User: The target is a Cro/C1-type HTH DNA-binding domain protein: MYHVDVNKLNGKIAERNTTKEALADAIGINRSTFYRRLKTSTLTIRDIHGICKELSLTANEAVEIFLAA

Starting nanobody, numbered sequentially along the chain: EVQLLESGGGLVQPGGSLRLSCAASGRSFDDYDMGWFRQAPGKGREFVATILAFFDITYYGDSVKGRFTISRDNSKNTAYLQMNSLRAEDTAVYYCAAIDRIPGRVDDPEEYAYWGQGTQVTVSS

A model of the two together, with the target as the first chain:
């Protein structure tokens, strides 16, 4: 069973000195849609590709954030 | 929307090998997790393998681990299943499946939104 580890995602956002709002804008999705998908763990794989690119996540970081057990 | 077409099935002797292909058309292949399931007569669909869209992370069913290898070639919009050391119990219709989000369970066929028509693999002595 996989879900998004929002705490780890928030940590990476802070590390990159940015915000969820700026991240949503950078990956081209509506801010309210982004918040809802985070809360309900319904991010698309396209969303995840955009987040990984924008935050420069490594493979290990992406697994820890998006494939949390 | 994505459309999936399996190929590469056939008849093979025990201990033999086959390579299945799943060609995808439609939206970008990069945005899909790809999986293989199989169904023997009178049984439900059994999980075979999944390869994730990002970083090519793979998962295998216990019955095929070590013998089968899933891979993908994004330049050809194709997923592959290399099947080695085939056994009679591998006889089934093999289905390619896809989804554009992280499934809660990679081994649950109900998590996958798109399906191919299936290709028959028969392992006969």
């Amino acid at each position: 069973m996989y879900h998004v580890d929002v705490n780890k995602l928030n940590g990476k956002i802070a590390e990159r000195n940015t915000t969820k709002e700026a991240l949503a804008d950078a990956i081209g999705i509506n801010r309210s849609t982004f918040y809802r998908r985070l809360k309900t763990s319904t991010l698309t794989i396209r969303d995840i590709h955009g987040i990984c690119k924008e935050l420069s996540l490594t493979a290990n970081e992406a697994v820890e954030i998006f494939l949390a057990a | 929307e994505v459309q999936l077409l399996e190929s590469g099935g056939g008849l093979v002797q025990p201990g033999g090998s086959l390579r299945l292909s799943c060609a995808a058309s439609g939206r970008s292949f990069d945005d899909y997790d790809m999986g293989w399931f199989r169904q023997a007569p009178g049984k439900g669909r059994e999980f075979v393998a999944t390869i994730l869209a990002f970083f090519d992370i793979t998962y295998y069913g216990d019955s095929v681990k070590g013998r089968f290898t899933i891979s993908r070639d994004n330049s050809k919009n194709t997923a592959y299943l290399q099947m080695n050391s085939l056994r009679a119990e591998d006889t089934a219709v093999y289905y390619c499946a896809a989804i554009d989000r992280i499934p809660g369970r990679v081994d649950d066929p109900e998590e996958y939104a798109y399906w191919g028509q299936g290709t028959q693999v028969t392992v006969s002595s």

All structures and binding outcomes here are computed predictions, not measurements.

What's the likely effect of L52Y, F55K and G104M together?

Advisor: Likely a large loss in binding. Originally, the binder's L52 touches target L67, F55 lies against target T58, A59 and A62, and G104 makes a backbone hydrogen bond with target Y2. The variant has no reliable pose. A charged lysine may suit that largely nonpolar patch poorly, but no single mutation can be blamed.

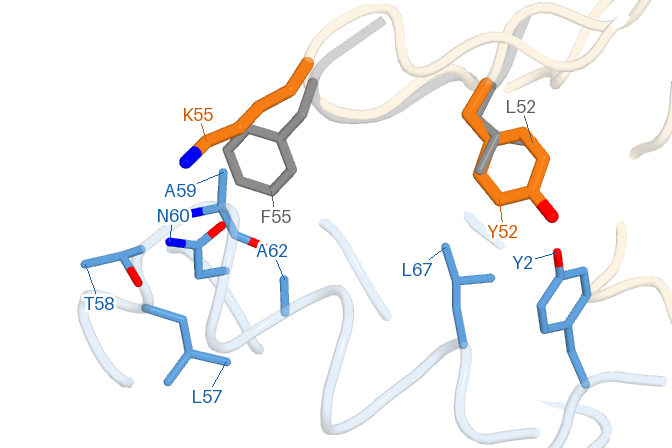
F55K and L52Y, overlaid on the earlier pose near target A59, A62 and L67, with old side chains gray, new ones orange and target residues blue. Throughout, dashed lines are the polar contacts of just the one model drawn; the discussion ignores those that don't recur across predictions.

User: Does combining I102L, P103I and G104A weaken or strengthen the association?

Advisor: It strengthens it, as predicted. In the binder's CDR3, L102 keeps isoleucine's contact with target I48, gives up L67 and adds a backbone hydrogen bond to target L43. Position 103 still only grazes target Y2, and A104 retains the backbone bond to it. The added bond may anchor the loop, though the credit belongs to the trio. All three carry forward.

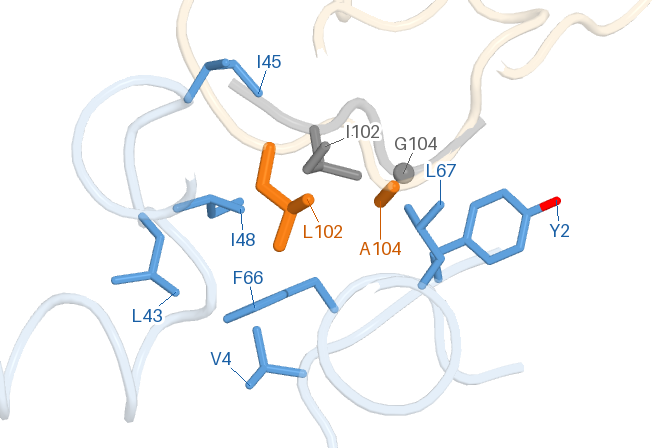
I102L and G104A, with target Y2, L43, I48 and L67.

User: Does R105Y make this a weaker binder?

Advisor: Not weaker, just about equivalent in the prediction. Arginine and tyrosine both rest against target M1, which suggests the positive charge is dispensable. R105 stays.

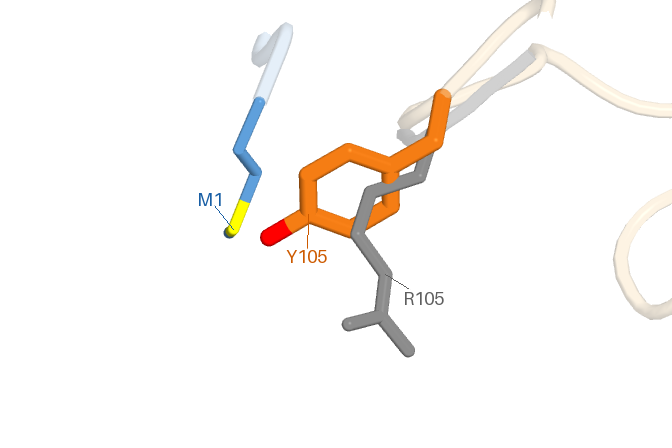
R105Y beside target M1.

User: Which direction does affinity move with F55L, Y59F and D100P?

Advisor: Sharply downward, in the model, and no dependable pose emerges. In the best design so far, binder F55 touches target A59 and A62, Y59 hydrogen-bonds to target Y2, and D100 pairs its backbone with target I45. Phenylalanine lacks tyrosine's hydroxyl and proline constrains the backbone, but their effects can't be separated here.

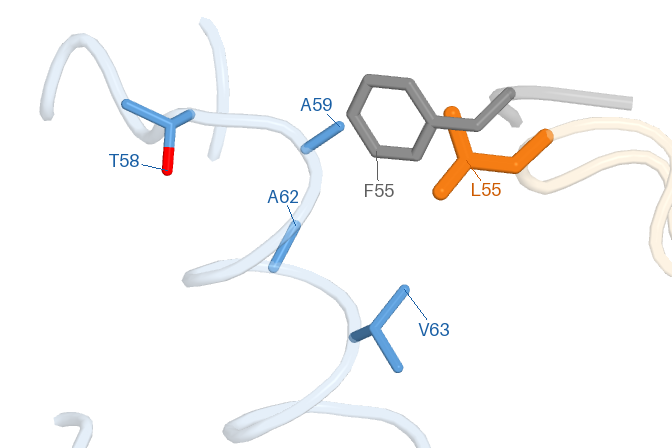
F55L, with target T58, A59, A62 and V63.

User: I'm deciding whether to order D100L. Does it bind better or worse than the best design so far?

Advisor: Far worse, by prediction. Binder D100 bonds to target I45 through its backbone, which leucine could also do, yet the variant finds no convincing pose. Aspartate may help shape CDR3 in a way the contacts don't reveal.

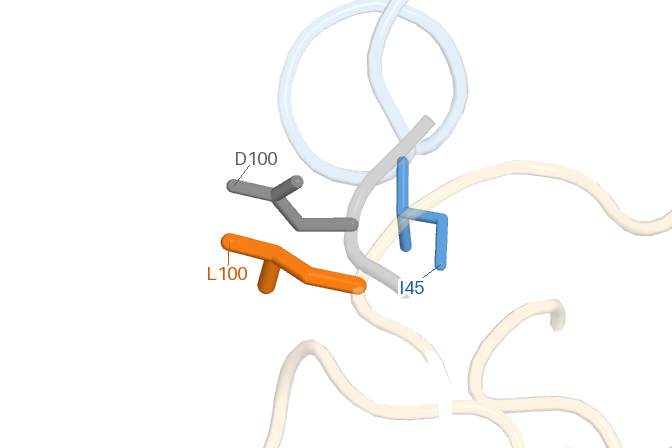
D100L near target I45.

User: What's the likely effect of D100M?

Advisor: Likely a loss in binding, though milder than with leucine. The backbone bond to target I45 survives, and binder F54 and F55 gain contacts with target A62 and T58, but binder D31 loses touch with target R46. Both hydrophobic replacements fare worse, so aspartate's size or charge probably matters.

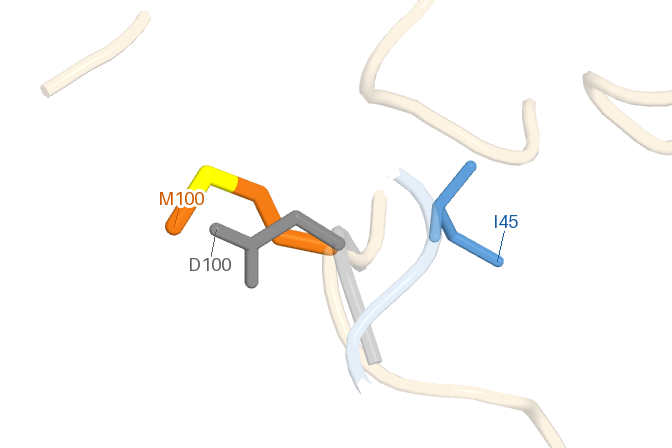
D100M next to target I45.

User: Does D31L weaken or strengthen the association?

Advisor: It is predicted to weaken it greatly. D31, in the binder's CDR1, lies against target R46, and with leucine there is no trustworthy pose. Removing a negative charge beside that arginine is a plausible cause.

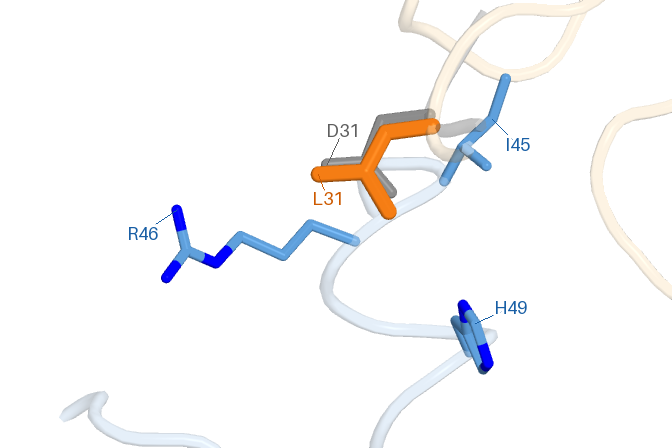
D31L, with target I45, R46 and H49.

User: Does L102K make it a weaker binder?

Advisor: Yes, a much weaker one is expected. Binder L102 nestles against target I48 while its backbone bonds to L43. The lysine variant can't be placed with confidence, perhaps because it brings a charge to a hydrophobic site.

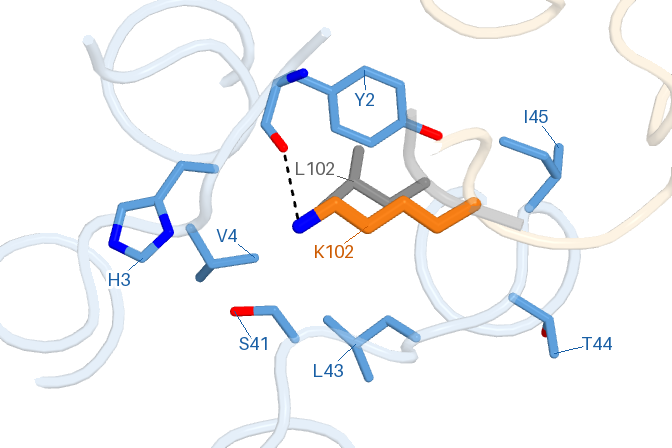
L102K, with target V4, S41, L43 and I45.

User: Which way does affinity move with D30E?

Advisor: Predicted affinity stays about where it is. Either binder residue hydrogen-bonds to target H49 through backbone, so side-chain length may matter little. CDR2 gains contacts with target T58, A62 and V63, while binder Y59 loses its hydrogen bond to Y2. D30 stays.

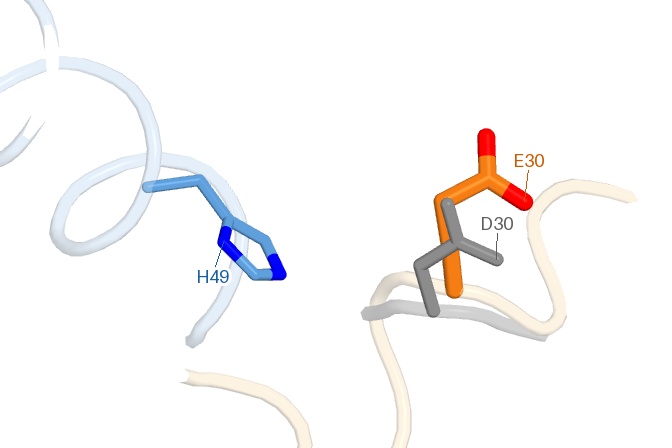
D30E beside target H49.

User: If I order F55L alone, should I expect better or worse binding?

Advisor: Neither; it is predicted to be about the same. Leucine keeps target A59 but lets go of A62, and binder F54 picks up A62 and V63, possibly compensating. This suggests the earlier triple's loss involves Y59F, D100P or the combination. F55 is retained.

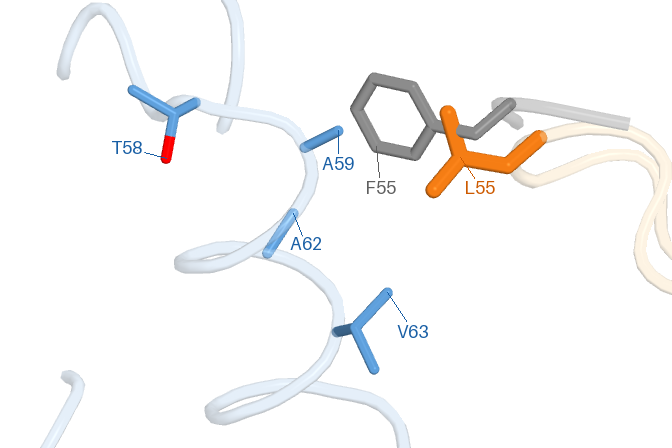
F55L alone, facing target T58, A59, A62 and V63.

User: What's the likely effect of A104Y?

Advisor: Likely a loss in binding. Tyrosine keeps alanine's backbone bond to target Y2, adds contacts with Y2 and H3, and hydrogen-bonds to the backbone of target S41. However, binder D30 loses its bond to target H49. The bulky ring may shift the binder, trading local gains for a loss elsewhere.

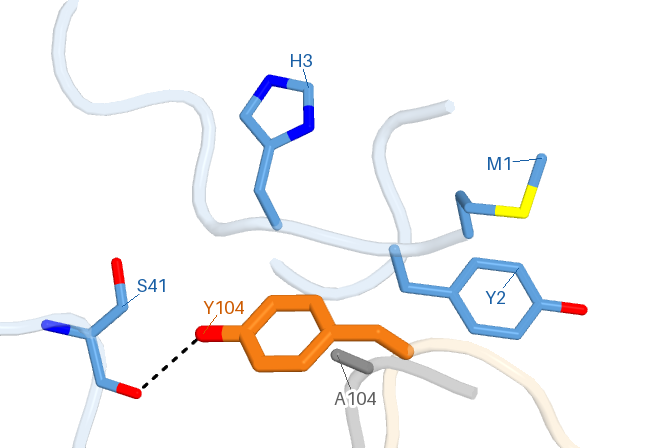
A104Y among target M1, Y2, H3 and S41.

User: Does V106L weaken or strengthen the association?

Advisor: It strengthens it, in the model. Valine only brushes target Y2, whereas the longer leucine settles against it. Binder L102 also reaches target F66, and F54 and F55 gain target A62 and T58, although binder Y59 loses its hydrogen bond to Y2. Snugger hydrophobic packing probably accounts for the gain, and V106L carries forward.

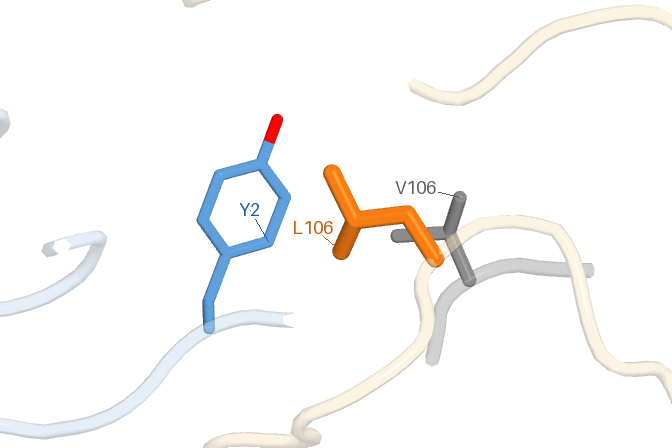
V106L beside target Y2.

User: Does L106W make it a weaker binder?

Advisor: Yes, far weaker by prediction. Tryptophan still touches target Y2, and binder A104 gains target M1, but binder L102 loses target F66. These changes hardly explain so large a drop; the ring may be too big for the loop to sit well.

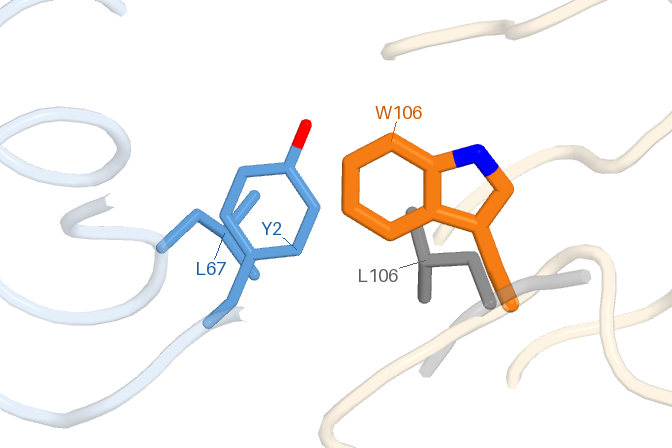
L106W, with target Y2 and L67.

User: Which direction does affinity move with D33N?

Advisor: Upward, as computed. Both residues lie against target I45, and binder F54 now reaches target F66. A neutral amide is probably easier to bury beside isoleucine than a charged carboxylate. D33N joins the best design so far.

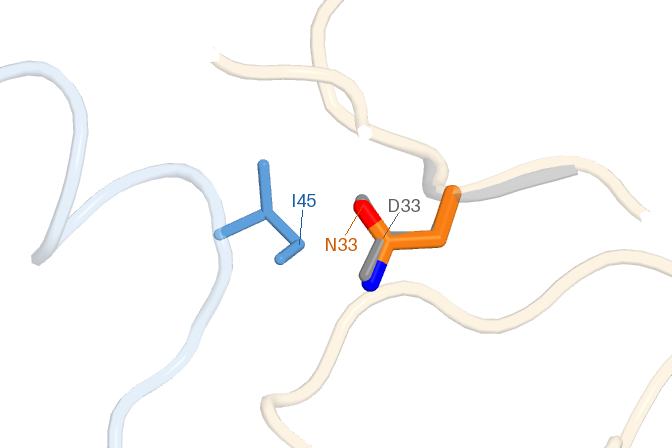
D33N against target I45.

User: I'm considering L102K on this updated design. Does it bind better or worse?

Advisor: Much worse, the prediction says. Lysine keeps the backbone bond to target L43 and the I48 contact, but trades F66 for V4 and S41. Binder F54 loses target F66 too. With a large loss in both backgrounds, this site appears to favor a nonpolar side chain.

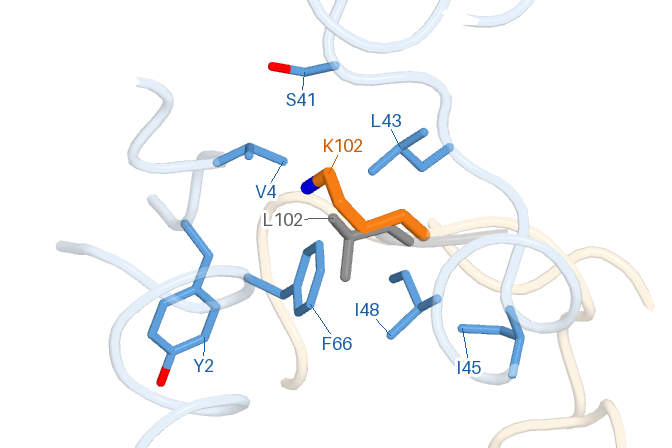
L102K, with target V4, S41, L43, I48 and F66.

User: What's the likely effect of D31W?

Advisor: Likely a large loss in binding. In the best design so far, binder D31 forms a salt bridge with target R46; tryptophan merely leans against it. Binder A53 gains a backbone hydrogen bond to target H49, while F54 loses target F66. As with leucine, the missing charge is a plausible reason.

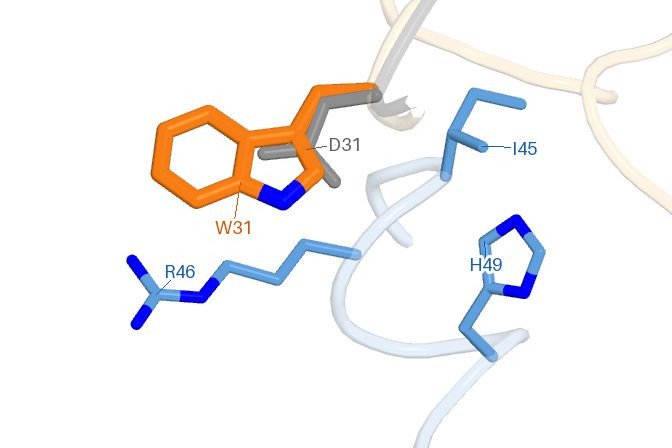
D31W near target I45, R46 and H49.

User: Do D31S, Y59L and R101F together weaken or strengthen the association?

Advisor: They are predicted to weaken it greatly. Serine gives up the salt bridge to target R46 and only skims I45 and H49. Binder position 59 shifts from target L67 to Y2, and F101 rests on target T44, which arginine only grazed. The lost bridge fits the other results at 31, but isn't isolated here.

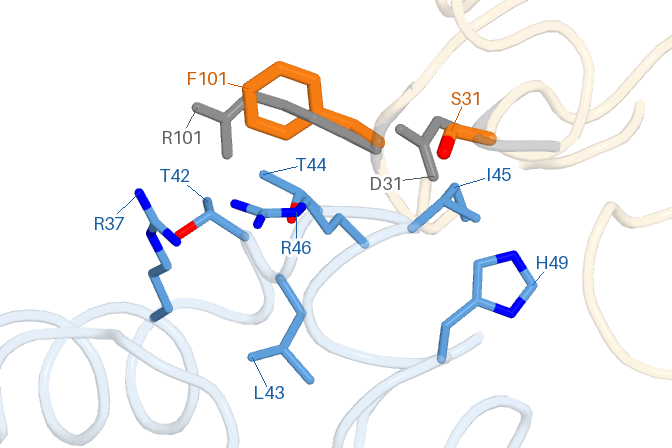
R101F and D31S, with target T44, I45, R46 and H49.

User: Do F55H, D100F and L106M make it a weaker binder?

Advisor: Yes, a far weaker one is expected, with no credible pose. The mutations replace binder F55 against target T58, A59 and A62, D100 at the backbone bond to target I45, and L106 against target Y2. D100F is a suspect, given the other hydrophobic replacements there, but any of the three could contribute.

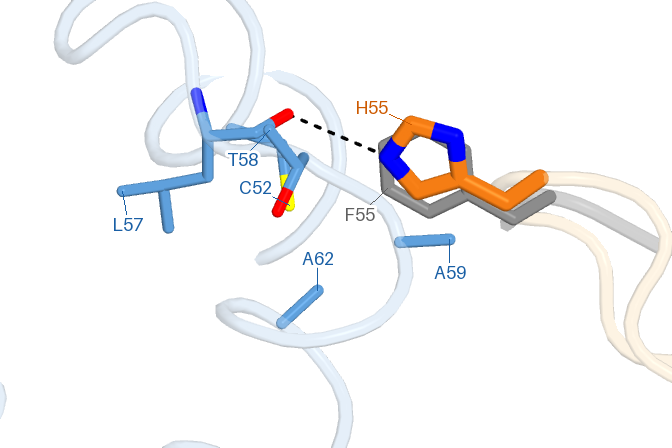
F55H, with target L57, T58, A59 and A62.

User: Which design is best overall?

Advisor: The one carrying D33N, I102L, P103I, G104A and V106L. It has a confidently modelled interface and is predicted to bind far better than the start.

Its sequence: EVQLLESGGGLVQPGGSLRLSCAASGRSFDDYNMGWFRQAPGKGREFVATILAFFDITYYGDSVKGRFTISRDNSKNTAYLQMNSLRAEDTAVYYCAAIDRLIARLDDPEEYAYWGQGTQVTVSS

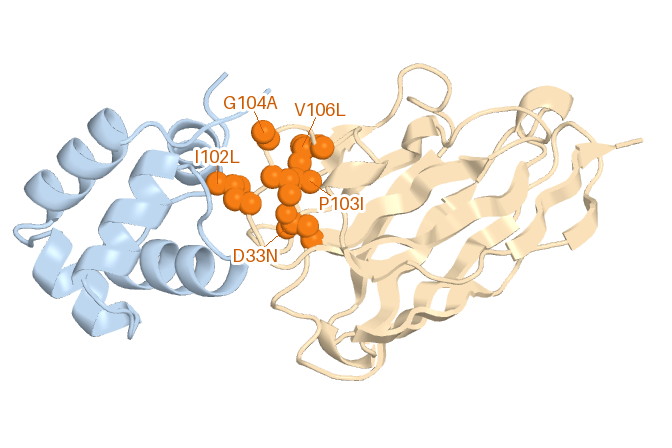
The final complex, with the target pale blue, the binder pale orange and side chains that differ from the start as orange spheres.

User: What does this target want from a binder?

Advisor: The predictions favor nonpolar side chains over its hydrophobic surface: binder L102 against target I48 and F66, F54 against target I45, I48, A62 and F66, and phenylalanine or leucine at 55 by target A59. Target Y2 suits a medium-sized leucine at binder 106, and target I45 suits neutral asparagine over aspartate at binder 33.

They also favor aspartate at binder 31, paired with target R46, and at binder 100. Backbone hydrogen bonds from binder 100, 102 and 104 to target I45, L43 and Y2 hold CDR3 in place, while binder 30 bonds to target H49. Binder positions 30 and 105 tolerate the replacements tried.

They argue against lysine at 102, hydrophobic replacements at 31 or 100, tyrosine at 104 and tryptophan at 106. Extra contacts alone don't ensure better predicted binding, especially when existing ones are lost elsewhere.